Researcher: The surface this antibody Fv covers is a patch of strands and loops on a carboxypeptidase family protein from Pedobacter.

The target is: MKKLSIQFLAAVGLMAGLFAFQSAKDGAIQGTVVPAEGASVVMAISGRDTVRAEINTGAFMLSKVKPGTYTVWFKGIAPYKDTSVEAVAVVEGSTTDVGAVKLLQ

The starting antibody is: VH: EVQLVESGGGLVQPGRSLRLSCAASGFDIDLYEIHWVRQAPGKGLEWVSGIFAMTGKTGYADSVKGRFTISRDNAKNSLYLQMNSLRAEDTALYYCAKVLISGGRDTGAMDVWGQGTMVTVSS VL: DIQMTQSPSSVSASVGDRVTITCRATQGVGDYLAWYQQKPGKAPKLLIYAADNLESGVPSRFSGSGSGTDFTLTISSLQPEDFATYYCQQSYTDTWTFGGGTKVEIK

Folding the sequences together gives this model.
């Protein structure tokens, strides 16, 4: 019981810390790639606005994303090709989940 | 180690063409904005052209628009500048430069520069 | 296009002096403002990005400030190796522009 409570408090503290430094106007994008090791970088692009992150163990989070409509690109690791998800809407205060993105060969 | 190396400069007559190359190493060129910046002898820096990460959207300075074409070849990890209808005022040292990403964001600032390749346009 | 005006065009200063260089844009560029140092025969070196962020490896005597249209590069205590030309650059629009440069000479 102590172990679970400590992990919960640490997670809440971390999320509260992130929220305290995050713009109230920003959103986020999250998801996974399939297979988990098939892409190295995710990048959300809307005009000149770009946000990127490394993909670790198949999961990703793009944080502090300005509201707007994005194309989300995945840099494939051979034999997987680059993949995109179009028309990803980001609204302030929300996390948009693109789900599991199937990478193509 | 991140590196950019320009080549293809030389002496050419007005009205002729040159193609500059910029070979990237230590990073995948399609993941970053890469730009050409030139400097005429004894003069300041002038932005010429750029290509955006992934999408490949391009931009040009008014002074070169319609004459210069930026492109990249992801398989060769290289950036190119095709320069047509060259003029004396295009005489400059041409740099390629990579845009810095900080906190996952495109900063619009160029953190890695090549050594430059000299283009001289003279009769 | 956004024009970038640097002042002064040159400055002569002694080692240890505080040097201030200004850059003014003809329209707001937010914080899409960078500062570069260039020594003779060398490629430009990034000093400051996003108006006030110090690039890795740049000495802390360099600082940037400002937003919108008016920006400042400050060298708090000029060193002999700071003799160079300094440029500001905006990346707010699709067409990027540099300031005309400021030559810093050691008196």
């Amino acid at each position: 019981m102590k172990k679970l409570s400590i992990q919960f408090l640490a997670a809440v503290g971390l999320m509260a810390g992130l929220f305290a430094f995050q713009s109230a106007k920003d959103g986020a994008i999250q998801g996974t790639v399939v297979p988990a090791e098939g892409a190295s970088v995710v990048m959300a692009i809307s005009g000149r606005d770009t946000v990127r992150a490394e993909i670790n163990t198949g999961a990703f989070m793009l944080s502090k994303v300005k509201p707007g409509t994005y194309t989300v690109w995945f840099k494939g690791i051979a034999p997987y090709k680059d993949t995109s998800v179009e028309a990803v809407a980001v609204v302030e205060g929300s996390t948009t989940d693109v789900g599991a993105v199937k990478l193509l060969q | 180690e991140v590196q950019l190396v320009e080549s293809g400069g030389g002496l050419v007559q007005p009205g002729r063409s040159l193609r500059l190359s910029c070979a990237a190493s230590g990073f995948d060129i399609d993941l970053y904005e890469i730009h050409w910046v030139r400097q005429a002898p004894g003069k300041g820096l002038e932005w010429v052209s750029g290509i955006f990460a992934m999408t490949g959207k391009t931009g040009y300075a008014d002074s070169v628009k319609g004459r210069f074409t930026i492109s990249r070849d992801n398989a060769k990890n290289s950036l190119y500048l095709q320069m047509n209808s060259l003029r004396a005022e295009d005489t400059a040292l041409y740099y390629c430069a990579k845009v810095l990403i900080s906190g996952g964001r495109d900063t619009g600032a160029m953190d890695v520069w090549g050594q430059g390749t000299m283009v001289t346009v003279s009769s | 296009d956004i024009q970038m005006t640097q002042s002064p065009s040159s400055v002569s200063a002694s080692v240890g002096d505080r040097v201030t260089i200004t850059c003014r844009a003809t329209q707001g560029v937010g914080d899409y403002l960078a500062w570069y140092q260039q020594k003779p025969g060398k490629a430009p070196k990034l000093l400051i990005y996003a108006a006030d962020n110090l690039e890795s490896g740049v000495p802390s005597r360099f600082s940037g400030s400002g937003s919108g249209t008016d920006f400042t590069l400050t060298i708090s205590s000029l060193q002999p190796e700071d003799f160079a030309t300094y440029y500001c650059q905006q990346s707010y629009t699709d067409t990027w522009t540099f300031g005309g440069g400021t030559k810093v000479e050691i008196k």

Modeller: Every structure and effect here is computed, with no binding measurements behind it. Numbering is sequential along each chain. Each mutant is compared with the parent sequence, the best design so far.

Researcher: Is heavy I101L with R105E a stronger binder, a weaker one, or unchanged?

Modeller: Much weaker, as predicted. In the parent sequence, heavy I101 rests against target R52, while heavy R105 lies along target V51 and K64 and hydrogen-bonds to the backbone of S63 and K64. The mutant cannot be placed reliably. Glutamate cannot donate those bonds, a plausible cause, though the leucine may contribute.

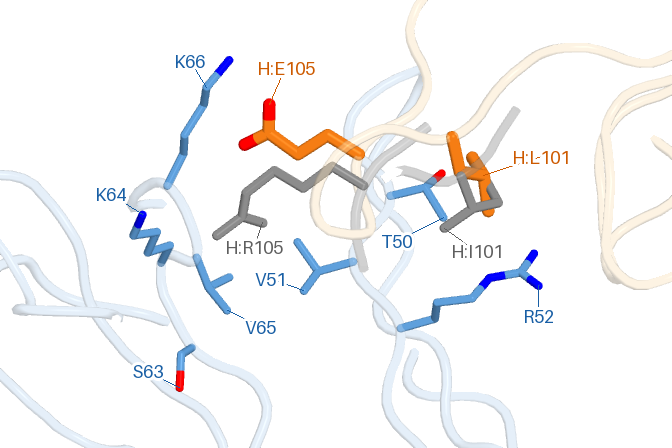
Heavy R105E and I101L near target R52, S63 and K64, with old side chains gray, new ones orange and target residues blue. The close-ups each come from a single predicted structure, whose polar contacts are dashed; a bond that most other predictions lack is treated as absent in the text.

Researcher: What affinity change is expected from heavy D28H with light Y32N?

Modeller: None to speak of. Heavy D28 only grazes target K75, as light Y32 does target D49 and K66. Neither replacement keeps steady contact, and heavy R105 loses its bond to target S63, apparently at little cost.

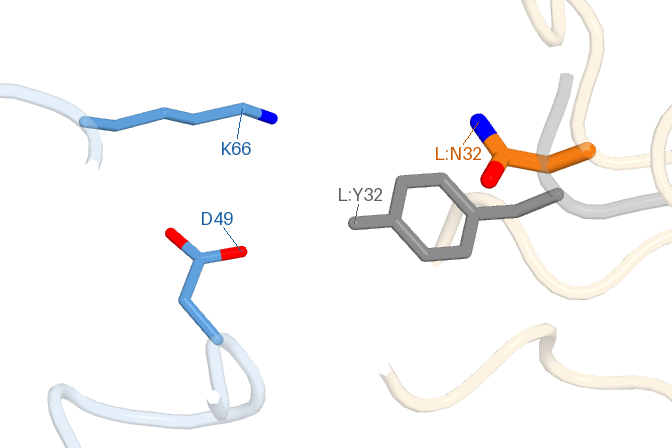
Light Y32N beside target D49 and K66.

Researcher: Would heavy D106E with light Y32F hurt binding?

Modeller: No real effect is predicted. Heavy D106 brushes target T50, whereas the longer glutamate contacts target M43 and T50, bonds to the T50 backbone and salt-bridges R52. Light F32 settles against target R48. Heavy A53 and M54 lose contact with target M43 and D82 respectively, perhaps offsetting this. Neither mutation is kept.

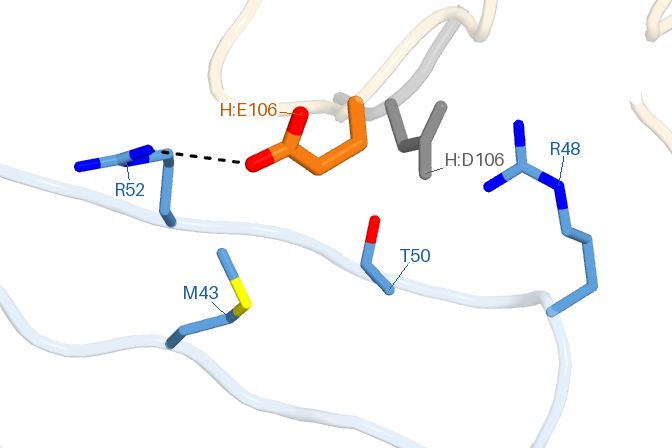
Heavy D106E among target M43, R48, T50 and R52.

Researcher: Is heavy D30W with R105I a gain or a loss?

Modeller: A predicted loss, with no dependable bound arrangement. Tryptophan cannot reproduce heavy D30's salt bridge to target K75, and isoleucine cannot supply heavy R105's hydrogen bonds to the target backbone. Either could be responsible.

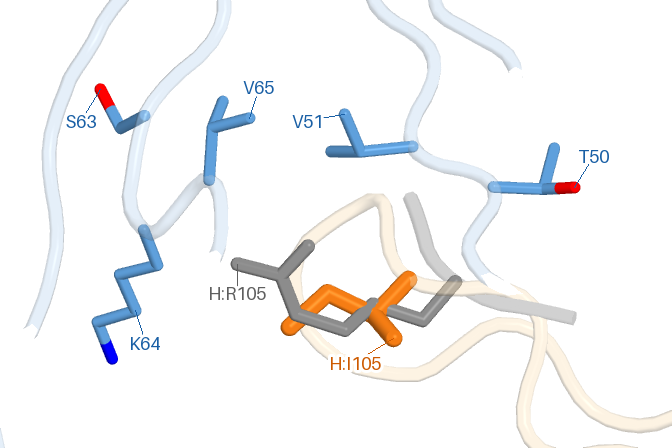
Heavy R105I near target V51, S63 and K64.

Researcher: Where does heavy T55S with I101V fall: stronger, weaker or unchanged?

Modeller: Stronger in the model, so this becomes the parent sequence. Heavy T55 skims target I45 and W73, while serine sits against W73. Heavy V101 retains the contact with target R52, and heavy D106 gains packing and a backbone hydrogen bond with target T50. Smaller side chains may let the loops sit closer, but neither mutation is isolated.

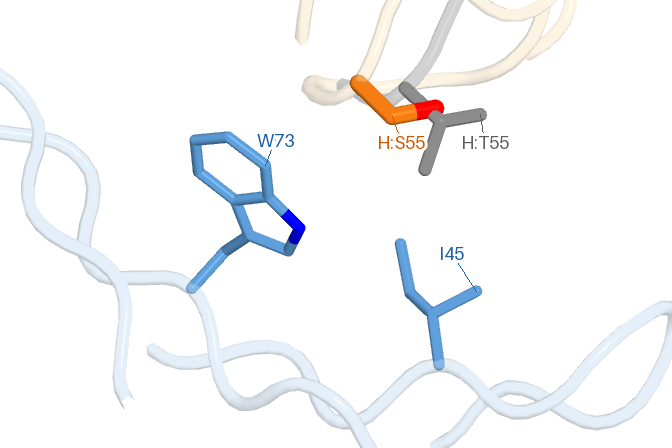
Heavy T55S beside target I45 and W73.

Researcher: How is affinity expected to move with light S91D?

Modeller: Hardly at all, so serine stays. Its glancing contact with target R48 becomes a salt bridge, whose benefit may be cancelled by the cost of stripping water from the charges.

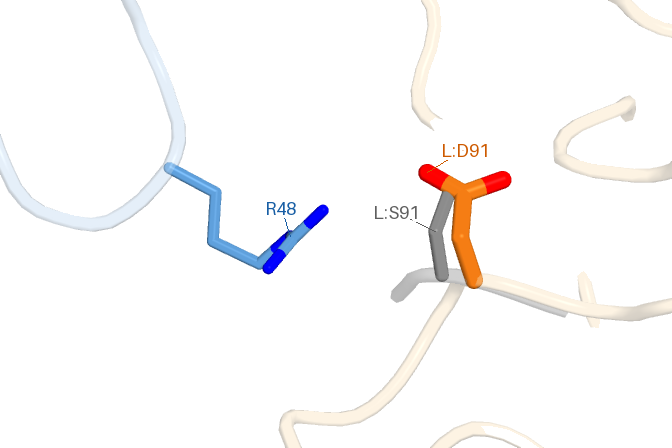
Light S91D beside target R48.

Researcher: Would light W96F weaken the antibody's hold?

Modeller: No, it is predicted to help, and it carries forward. Both rings lie against target R48. The smaller may fit better, but the contacts don't explain the gain: heavy R105 loses its packing with target K64, and heavy D106 its bond to target T50.

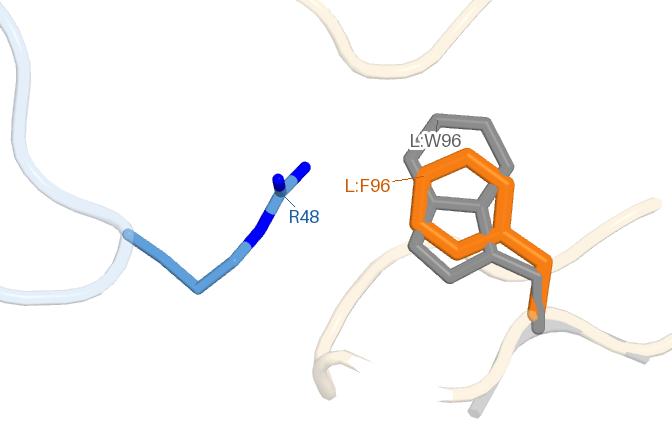
Light W96F at target R48, with the old binder overlaid on the new pose.

Researcher: Does binding gain or lose from heavy E33D with K57R?

Modeller: It gains in the prediction, and both join the parent sequence. Heavy D33 keeps the salt bridge to target R48 with a shorter side chain. Heavy R57 just reaches target G47, where lysine has no steady contact, and heavy R105 again leans on target K64. The credit belongs to the pair.

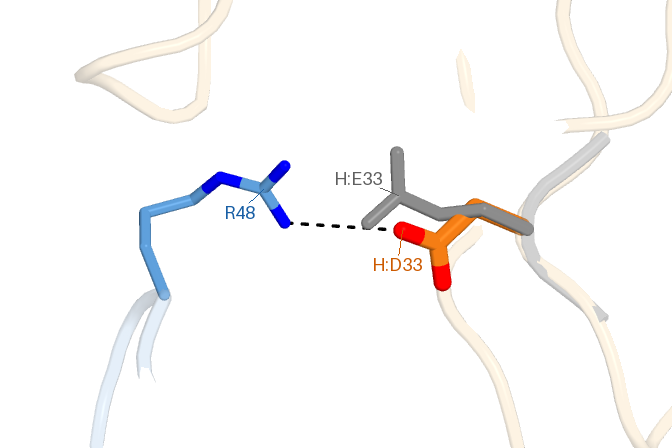
Heavy E33D beside target R48.

Researcher: Stronger, weaker or no change for heavy S55P?

Modeller: Far weaker, the model predicts. Proline, like serine, contacts target W73, but heavy M54 shifts from target K75 and D82 to I45. Proline's constrained backbone may reshape the loop and displace its neighbour.

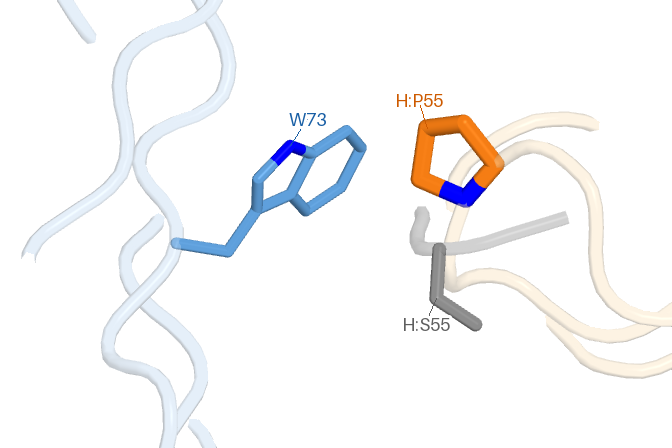
Heavy S55P beside target W73.

Researcher: What is the expected affinity change for heavy L31R with Y32K?

Modeller: A large decrease, with no trustworthy pose. Heavy L31 nestles against target V41 and K75 and makes a backbone hydrogen bond to R52, which heavy Y32 grazes. Adding positive charges near target R52 and K75 probably brings repulsion and spoils the leucine's nonpolar fit.

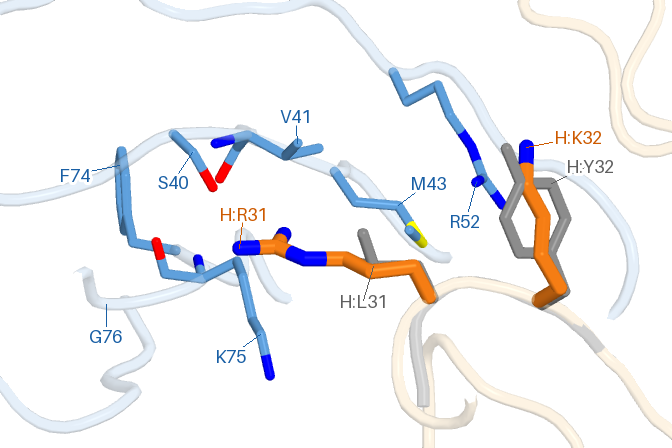
Heavy L31R and Y32K, overlaid on the earlier design's pose, near target V41, R52 and K75.

Researcher: Would heavy F52I with G104S hurt?

Modeller: Yes, it's predicted to hurt badly. Heavy position 52 trades a faint contact with target R48 for one with I45. Heavy S104 keeps glycine's backbone-to-backbone bond with target R52, but heavy R105 loses its hold on target V51, S63 and K64. Glycine's flexibility may be what positions that arginine.

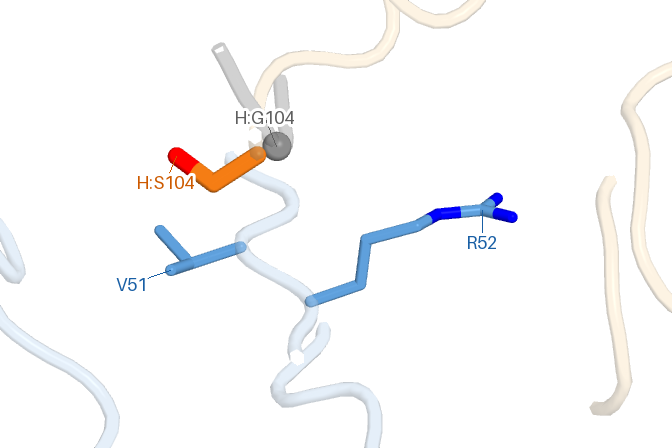
Heavy G104S beside target V51 and R52.

Researcher: And heavy Y32Q with G104P, gain or loss?

Modeller: A computed loss. Heavy Q32, like tyrosine, only brushes target R52. Heavy P104 preserves the backbone bond to that residue, yet heavy R105 sheds the same contacts as with serine. This suggests glycine matters, although both replacements come with another mutation.

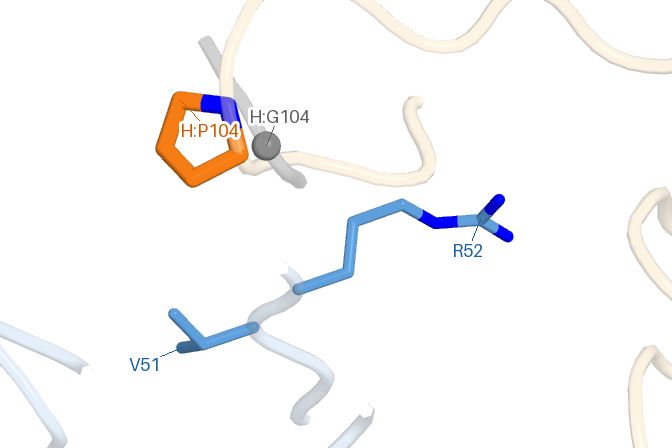
Heavy G104P beside target V51 and R52.

Researcher: How would you class heavy V99T with light Y32F: stronger, weaker or unchanged?

Modeller: Stronger by prediction, and both are kept. Neither residue at heavy 99 steadily touches the target. In this parent sequence, light Y32 hydrogen-bonds to target D49 and the R48 backbone; phenylalanine, lacking the hydroxyl, rests against R48 instead. Light Y32F brings no gain alongside heavy D106E, so its partner mutation or the changed surroundings may matter.

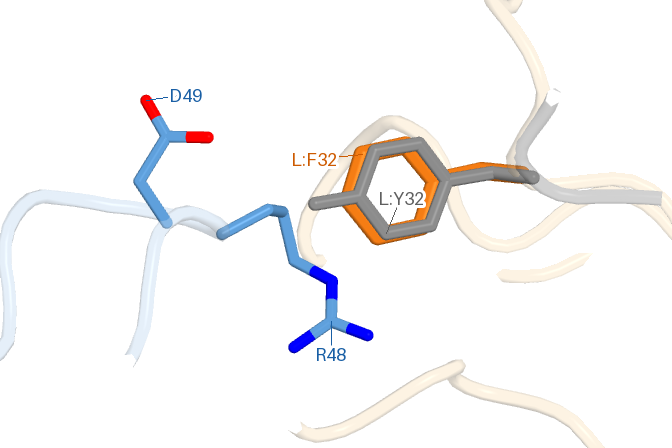
Light Y32F beside target R48 and D49.

Researcher: What is expected for affinity with heavy S102A and light D52S?

Modeller: Essentially no change, and neither is kept. Neither position makes lasting target contact, before or after.

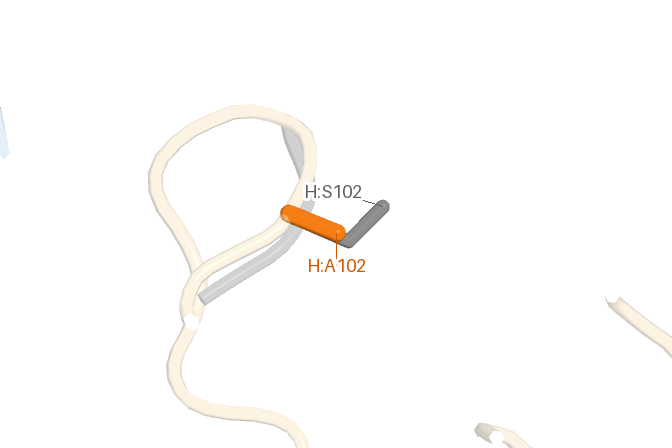
Heavy S102A, with no target residue close enough to draw.

Researcher: Would heavy M110F harm binding?

Modeller: No, the model suggests little effect. Neither methionine nor phenylalanine steadily engages the target, and the parent sequence stands.

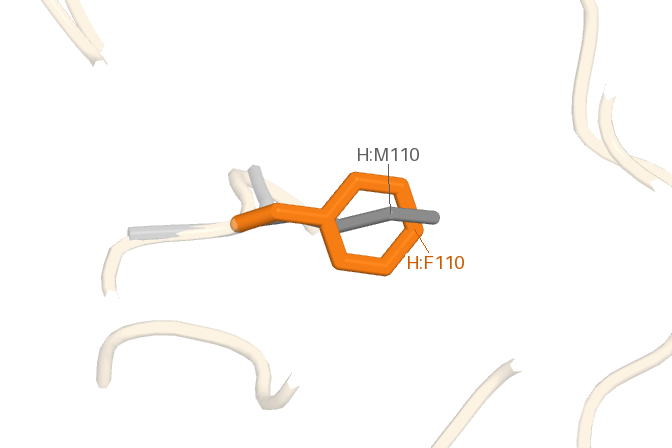
Heavy M110F, with no target residue within drawing range.

Researcher: Which design comes out best overall?

Modeller: The one carrying heavy E33D, T55S, K57R, V99T and I101V with light Y32F and W96F. It is predicted to bind far better than the start, with a confidently modelled interface.

Its sequence is: VH: EVQLVESGGGLVQPGRSLRLSCAASGFDIDLYDIHWVRQAPGKGLEWVSGIFAMSGRTGYADSVKGRFTISRDNAKNSLYLQMNSLRAEDTALYYCAKTLVSGGRDTGAMDVWGQGTMVTVSS VL: DIQMTQSPSSVSASVGDRVTITCRATQGVGDFLAWYQQKPGKAPKLLIYAADNLESGVPSRFSGSGSGTDFTLTISSLQPEDFATYYCQQSYTDTFTFGGGTKVEIK

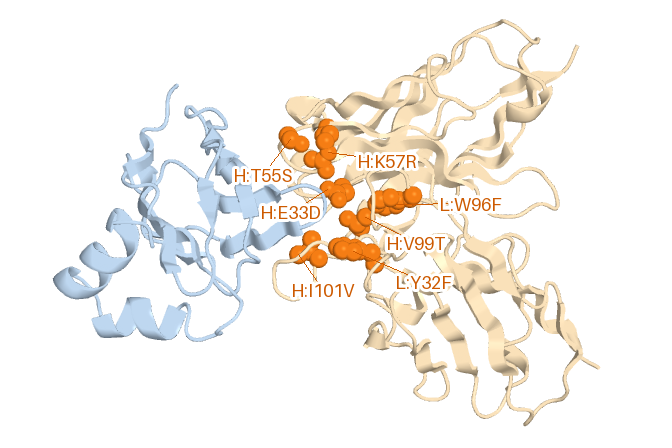
The final complex, with the target pale blue, the binder pale orange and side chains that differ from the start as orange spheres.

Researcher: So what does this target want from a binder?

Modeller: The predictions favor surrounding target R48 with short acids, heavy D33 and D106, and phenyl rings, light F32 and F96. An extra acid at light 91 shows no benefit. They favor nonpolar heavy L31, A53 and M54 across target V41, M43 and W73, with acidic heavy D30 facing target K75. Compact heavy S55 and V101 suit target W73 and R52, while heavy R57 donates a hydrogen bond to the target G47 backbone. Flexible heavy G104 pairs with the target R52 backbone, and heavy R105 reaches that of target S63 and K64.

They disfavor proline at heavy 55 and, judging from paired mutations, positive charges at heavy 31 and 32 or replacing heavy G104 or R105.